Mutations in a minibinder against an Exiguobacterium BsuPI domain protein

The binder covers a surface made largely of beta strands on the intracellular proteinase inhibitor BsuPI domain-containing protein from Exiguobacterium. This surface offers an open strand edge, several acidic side chains and an aromatic patch bordered by loops. The 68-residue minibinder pairs its first strand with that edge through backbone hydrogen bonds. All structures and binding effects described here are computed, not measured.

Target sequence: MKKWLLIPMILYLTGCMIQPQSGSETNETSFKGTTKEGLVFEYKLTNTGDHAFDVVARSGHLLNVIVRESKSRTVVFDSRKQQSKTSQQKKRVKASETVVLKQTVQGGTIEPGTYDIEYLVEEKEKNSDSSSSVEDMEEKLK

Starting binder sequence: QYYYVLRNRASFVENPADLAAAEAEMRAYAAELRRRGEPYSDLRQARPTGGVPFQVPRRPRRVRRRRQ

Predicted complex (target, then binder):
Amino acid sequence: MKKWLLIPMILYLTGCMIQPQSGSETNETSFKGTTKEGLVFEYKLTNTGDHAFDVVARSGHLLNVIVRESKSRTVVFDSRKQQSKTSQQKKRVKASETVVLKQTVQGGTIEPGTYDIEYLVEEKEKNSDSSSSVEDMEEKLK
Amino acid sequence: QYYYVLRNRASFVENPADLAAAEAEMRAYAAELRRRGEPYSDLRQARPTGGVPFQVPRRPRRVRRRRQ
């Protein structure tokens, strides 16, 4: 086996894929594995603000991942339809804390090819504003 | 309550021997987007076994949501 097996750790340094964000957090995404052995999707979240917030489960998962074949747009995996293996309904993220959320896909579920991956994370902040608006983020982002 | 939605594109492979071809395909796609003047980001992630990620530049959106 070539020494490139160590490359996974180096390639995770592509955390320079940090998306632009609000001033209270940063996030990074990555994945590893193969379609034959299984895939692990990771969402690394750092609270850069001075107040804690919660990541809350949706459909039983703190991180949801949807995988679509890029040309056909066919959904080939949707974690929201998978039974959760954990009962964890929320995770507190303290100021300056980094957490890593994971989602897995069993080997053989996804064929090799080109896909679009959506990472979905829901957060709850305690200082809710009393002025409210209703949004369905999944509809807006499709 | 807020949702974050991040989107990436990736080429998944069955075994590591296919990674070089997948990387070349993703680089060719990125070059094509650049020739058309479309925004893109060129991402590197762990690749020993899985594939080559490529992020189309869509900012994560903090979507305000209210549930009753």
């Amino acid at each position: 086996m070539k020494k490139w097996l160590l490359i996974p750790m180096i390639l995770y340094l592509t955390g320079c894929m940090i998306q632009p964000q609000s001033g209270s957090e940063t996030n990074e995404t990555s994945f590893k594995g193969t379609t034959k052995e299984g895939l692990v999707f990771e969402y690394k979240l750092t609270n850069t603000g001075d107040h804690a917030f919660d990541v809350v489960a949706r459909s039983g998962h703190l991180l949801n991942v949807i995988v679509r074949e890029s040309k056909s747009r066919t959904v080939v995996f949707d974690s929201r339809k998978q039974q959760s293996k954990t009962s964890q309904q929320k995770k507190r993220v303290k100021a300056s804390e980094t957490v890593v959320l994971k989602q897995t896909v069993q080997g053989g579920t996804i064929e090799p090819g080109t896909y679009d991956i959506e990472y979905l994370v829901e957060e709850k902040e305690k200082n809710s504003d009393s002025s409210s608006s209703v949004e369905d983020m999944e509809e807006k982002l499709k | 309550q807020y949702y974050y939605v991040l989107r990436n594109r990736a080429s998944f492979v069955e075994n590591p021997a296919d990674l070089a071809a997948a990387e070349a395909e993703m680089r060719a796609y990125a070059a094509e987007l650049r020739r058309r003047g479309e925004p893109y980001s060129d991402l590197r992630q762990a690749r020993p076994t899985g594939g080559v990620p490529f992020q189309v530049p869509r900012r994560p959106r903090r979507v305000r949501r209210r549930r009753q």

Each variant is made from the incumbent, the best design so far, and compared with it.

1. E14L replaces a binder loop glutamate that rests against target K36 and P112. In silico, the mutation should lower affinity, so the starting design remains the incumbent. The variant cannot be placed reliably on the target, which leaves its contacts unknown. Glutamate may suit the neighbouring lysine better than an uncharged leucine does.

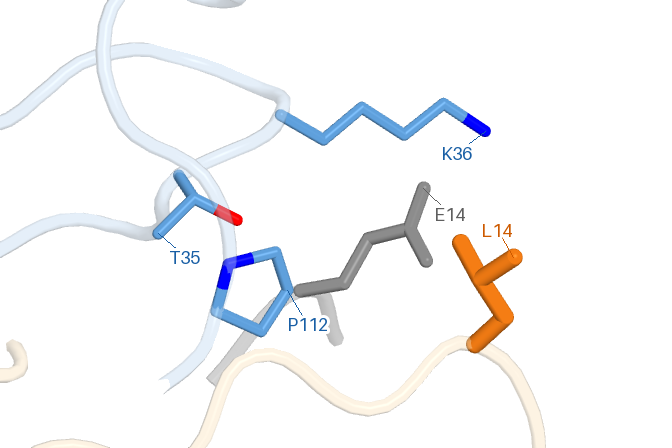
E14L laid onto the earlier design's pose near target T35, K36 and P112, with the old side chain gray, the new one orange and target residues blue. The close-ups each come from a single predicted structure, whose polar contacts are dashed; the text goes by what most predictions agree on, which may be fewer bonds.

2. Y4H changes a first-strand tyrosine that hydrogen bonds to target E25, lies against E25 and E123, and pairs with the V121 backbone. Should Y4H be adopted, the target is predicted to be held about equally tightly, and Y4 stays. In a shifted pose, histidine keeps these contacts and adds a hydrogen bond to target E123. Either polar ring seems able to serve between the glutamates.

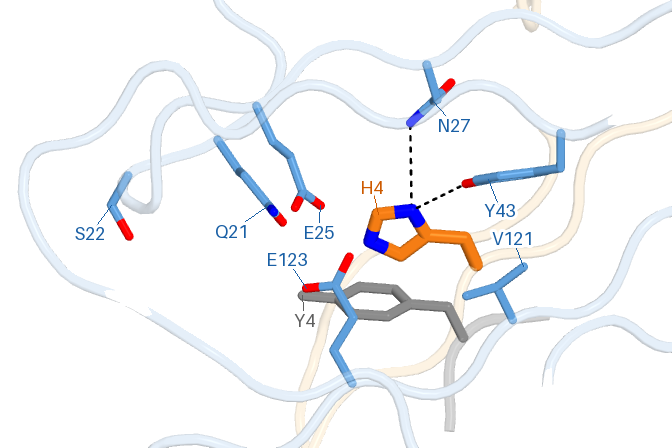
Y4H with target residues including E25, V121 and E123.

3. A10S adds a hydroxyl to a first-strand alanine that touches target F31 and pairs with the Y115 backbone. The mutation renders the binder neither more nor less potent in predicted binding and is not carried forward. The pose shifts, but serine makes the same contacts, probably because it is nearly as small as alanine.

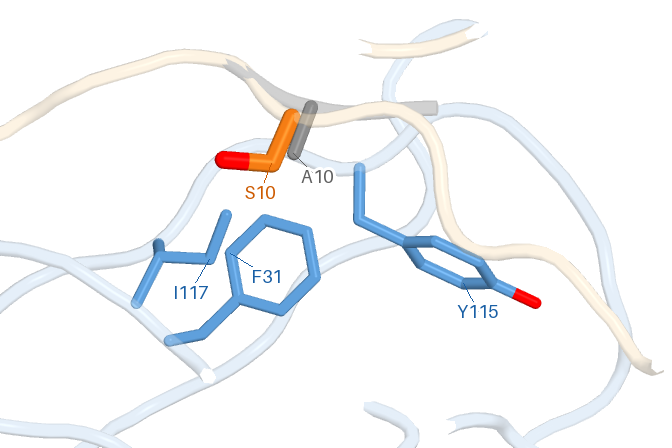
A10S beside target F31, Y115 and I117.

4. P48L replaces a binder loop proline that has no consistent contact with the target. Carrying P48L, the modelled complex appears far more stable than the incumbent, and this variant takes its place. Leucine only grazes target F31. As the pose shifts, binder Q1 meets target K124, while hydrogen bonds from binder Y3 to target R58 and from binder T49 to target G33 disappear. A more flexible loop with a nonpolar side chain near the aromatic patch may help, though so light a contact hardly explains the size of the gain.

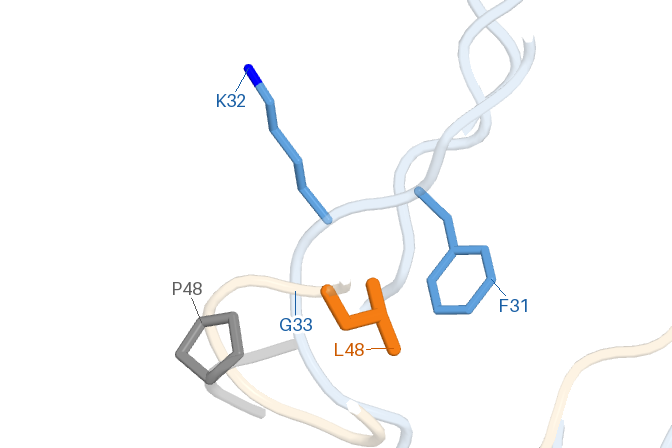
P48L near target F31, K32 and G33, with the old binder laid onto the new pose.

5. P53V alters a third-strand proline that touches target F31 in the starting design but has no stable partner in the incumbent. In silico, P53V should raise affinity, and it joins P48L in the incumbent. Valine sits against target F31, and in the adjusted pose binder F12 trades contact with target F41 for I117. The likely benefit is that valine favors strand geometry while presenting a nonpolar surface to the phenyl ring.

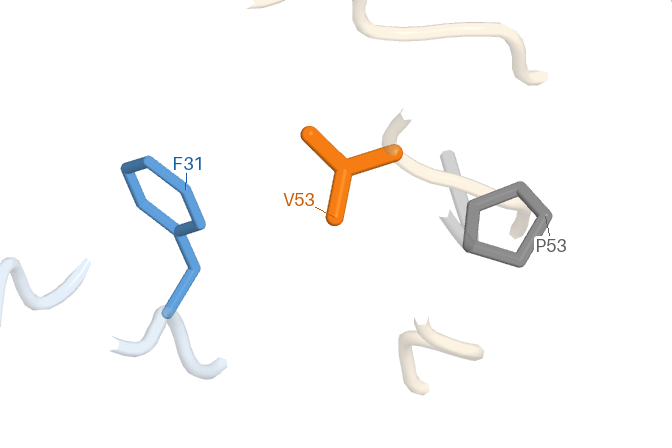
P53V beside target F31.

6. R7G removes a first-strand side chain that lies along target E118 and forms a salt bridge with it. Should R7G be adopted, the target is expected to be held more weakly, so R7 stays. Glycine makes no lasting contact, and the binder takes a different pose. Both the lost charge pair and a looser backbone in the pairing strand could contribute.

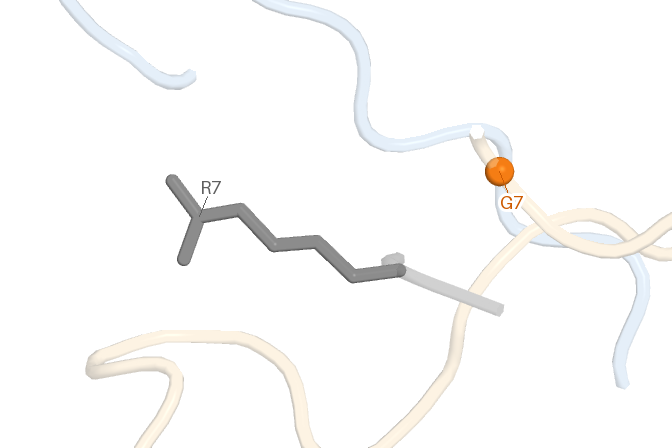
R7G with the old binder laid onto the new pose and no target residue near enough to draw.

7. R9L replaces a first-strand arginine that forms a salt bridge with target D116 and touches T114, while sitting near the like charge of target R73. The mutation renders the binder far less potent in predicted binding and is set aside. Leucine still touches target T114 but cannot pair with D116, and binder S11 loses its own contact with target T114. The salt bridge seems to outweigh any nearby repulsion, and new contacts by binder Y3 and A10 do not make up the loss.

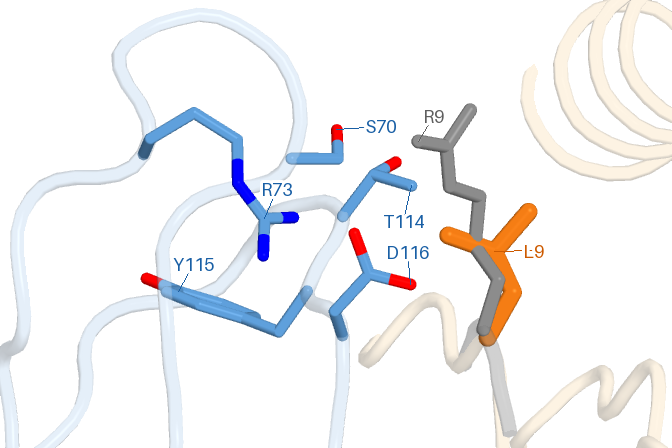
R9L among target S70, R73, T114, Y115 and D116.

8. T49P changes a binder loop threonine that only brushes target G33 and T34. Carrying T49P, the computed complex appears far more stable, and the incumbent becomes P48L/T49P/P53V. Proline settles against target T34. Hydrogen bonds form from binder N8, R9 and Q55 to target Y119, S70 and the T29 backbone, respectively, while some contacts lapse, including the bond from binder N8 to target T29. Proline may hold the loop in a shape that seats the wider interface better.

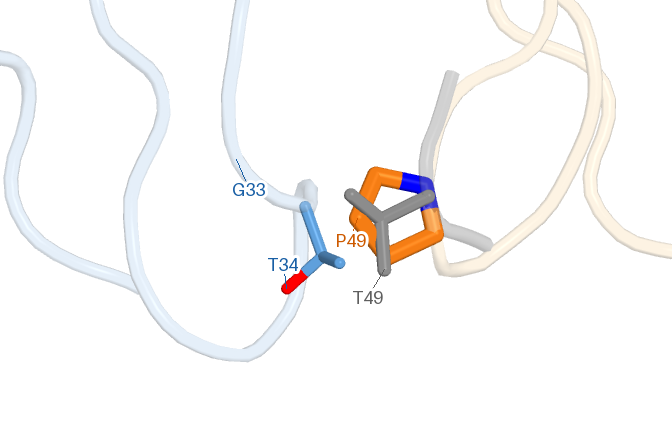
T49P next to target G33 and T34.

9. N8L replaces a first-strand asparagine that pairs with the backbone of target I117 and both touches and hydrogen bonds to target Y119. In silico, N8L should lower affinity, so N8 is retained. Leucine preserves the backbone pairing and contacts target T29, F31, I117 and Y119. However, the side-chain hydrogen bond is gone, as are those from binder R9 to target S70 and binder Q55 to the target T29 backbone. These polar links appear to be worth more than the added packing.

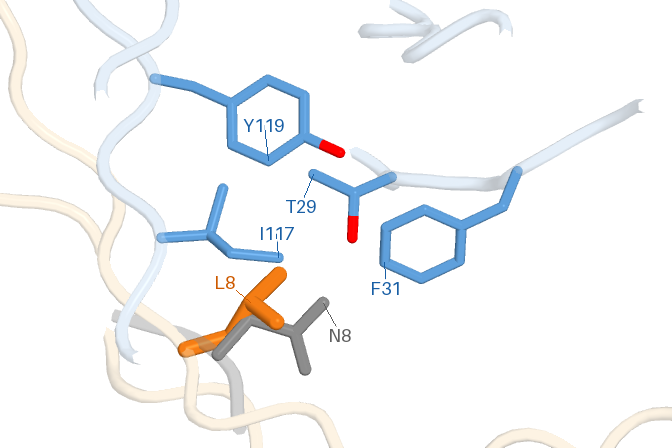
N8L among target T29, F31, I117 and Y119.

10. P60R changes a binder loop proline that lies against target Q21 and N27. Should P60R be adopted, the target is predicted to be held about as tightly, and the incumbent stands. Arginine touches target S24 and N27, hydrogen bonds to the S24 backbone and forms a salt bridge with target E123. Losses elsewhere may cancel these gains, since binder Y4 lets go of target E25 and binder R9 no longer bonds to target S70.

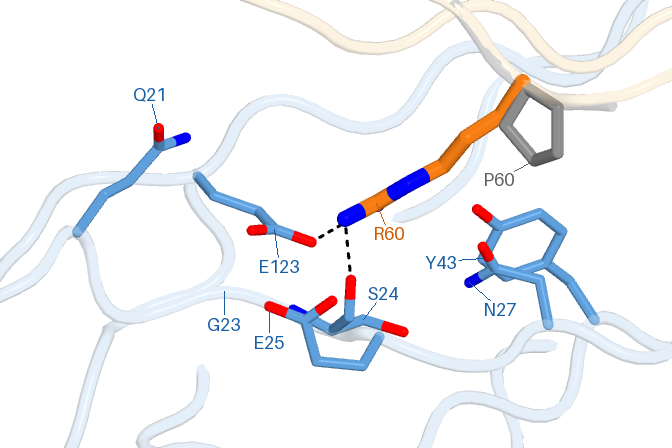
P60R with target residues including Q21, S24, E25, N27 and E123.

11. L48Q puts an amide in place of the binder loop leucine, which now rests on target F31. Carrying L48Q, the modelled complex appears less stable than the incumbent, and L48 stays. Glutamine touches target F31 and K32 and hydrogen bonds to the G33 backbone. Meanwhile, binder N8 switches from target Y119 to T29, and binder R9 loses its bond to target S70. A nonpolar side chain probably suits the aromatic patch better, although the changes elsewhere may also matter.

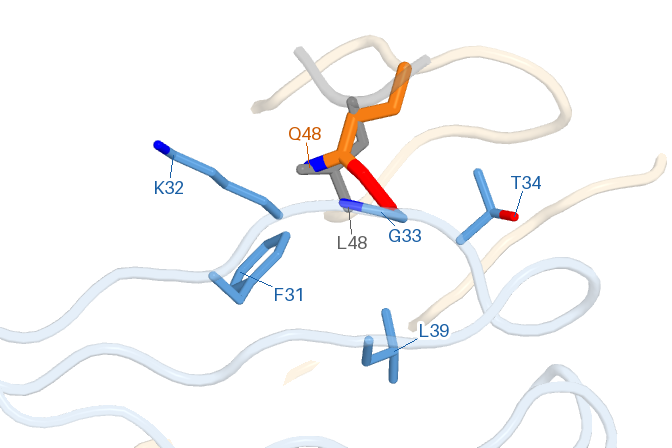
L48Q near target F31, K32, G33, T34 and L39.

12. R44V replaces a second-strand arginine that forms a salt bridge with target E28. In silico, the mutation should weaken binding, and it is not kept. Valine finds no regular partner and the pose shifts, with binder N8 and R9 again losing their hydrogen bonds to target Y119 and S70. The charge pair plausibly helps position the binder from outside its main pairing strand.

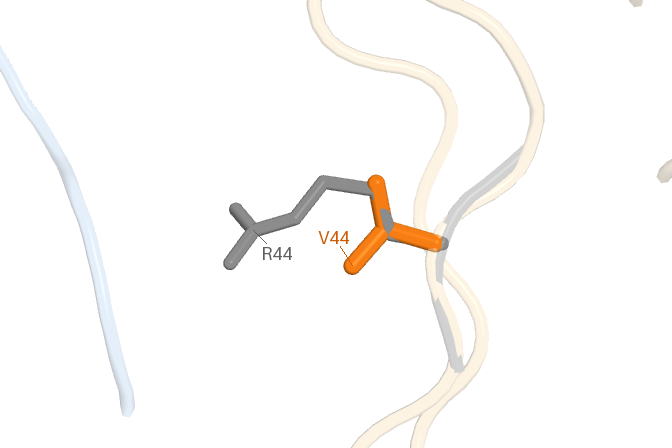
R44V with the old binder laid onto the new pose and no target residue within drawing range.

13. R59H changes a binder loop arginine that touches target Q19 and hydrogen bonds to the backbone of target P20. The mutation leaves the binder about as potent in predicted binding, so the incumbent is unchanged. Histidine has no persistent contact with the target, which suggests that the arginine's hold on this target loop contributes little.

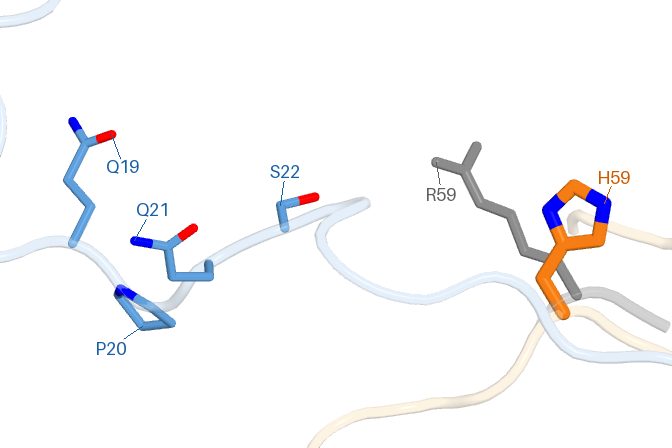
R59H near target Q19, P20, Q21 and S22.

14. R65N replaces a binder loop arginine that lies against target E122 in a salt bridge, close to the positive charge of target R58. Carrying R65N, the computed complex appears about as stable as the incumbent, and R65 remains. Asparagine does not engage the target consistently. Losing an attraction and a repulsion together may balance out, or this salt bridge may simply be weak.

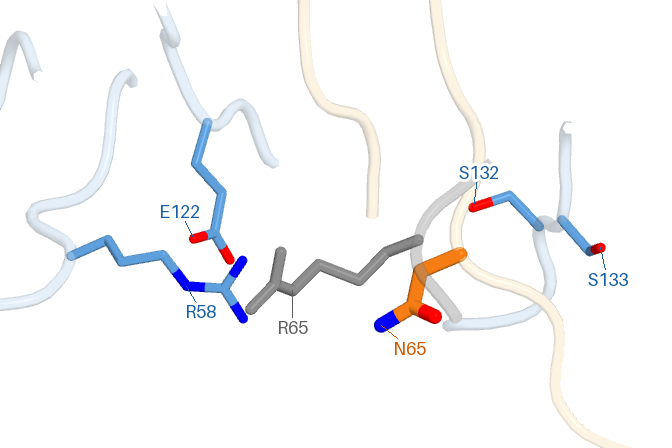
R65N with target R58, E122, S132 and S133.

15. R9M changes the first-strand arginine near target R73, which now hydrogen bonds to target S70 as well as touching T114 and pairing with D116. The mutation renders the binder far less potent in predicted binding, so R9 stays. Of those contacts, methionine keeps only target T114. Binder N8 and Q55 also lose their bonds to target Y119 and the T29 backbone. Together with R9L, this suggests that the site depends on arginine's charged tip, which neither a branched nor a long, flexible nonpolar chain replaces.

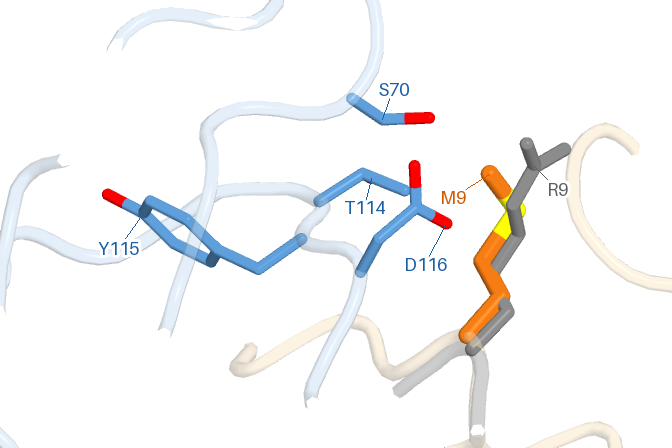
R9M among target S70, T114, Y115 and D116.

16. L48H substitutes a polar ring for the binder loop leucine that lies on target F31. Carrying L48H, the modelled complex appears less stable than the incumbent, and leucine is retained. In a shifted pose, histidine leaves target F31 and hydrogen bonds to the G33 backbone, while binder N8 and R9 lose their bonds to target Y119 and S70. As with glutamine, a bond to this backbone seems a poor exchange for leucine's nonpolar contact.

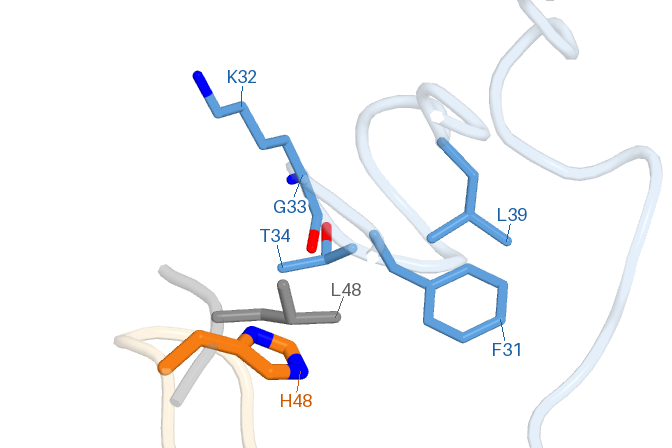
L48H near target F31, K32, G33, T34 and L39.

The best design overall is P48L/T49P/P53V. It is predicted to bind far better than the starting design, and its interface is modelled with confidence.

Final binder sequence: QYYYVLRNRASFVENPADLAAAEAEMRAYAAELRRRGEPYSDLRQARLPGGVVFQVPRRPRRVRRRRQ

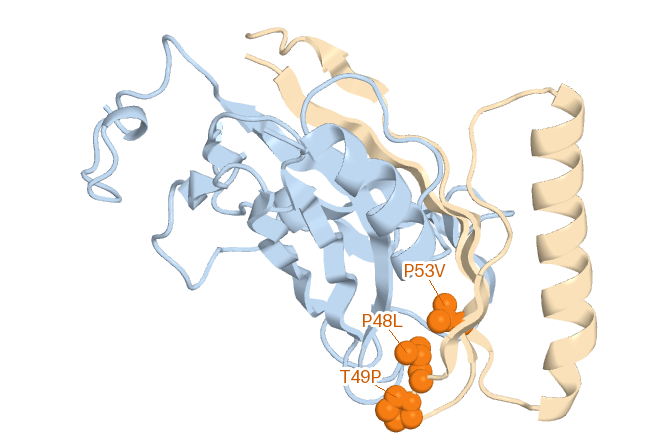
The whole final complex, with the target pale blue, the binder pale orange and the side chains of P48L/T49P/P53V as orange spheres.

The predictions favor a binder whose first strand pairs with the target edge from G113 to E123 and matches its acidic side chains with positive charge. Binder R9, facing target D116, is the most sensitive position tested on that strand. Arginine is also favored at binder position 7, opposite target E118, and at second-strand position 44, opposite target E28. At binder position 8, an amide that can hydrogen bond to target Y119 is preferred over leucine.

Around target F31, the predictions favor nonpolar side chains: leucine at binder position 48 and valine at 53, with proline at 49 against target T34. Binder F12 also occupies this patch, though no variant tests it. Proline has to be judged site by site, since it is favored at 49 and disfavored at 48 and 53.

Binder positions 4, 10, 59, 60 and 65 tolerate the substitutions tried without predicted benefit. The changes to avoid are nonpolar replacements for binder N8, R9, R44 and, with less structural support, E14, along with glycine at 7 and polar residues at 48. An added hydrogen bond or salt bridge does not by itself signal tighter predicted binding, especially when contacts elsewhere are lost.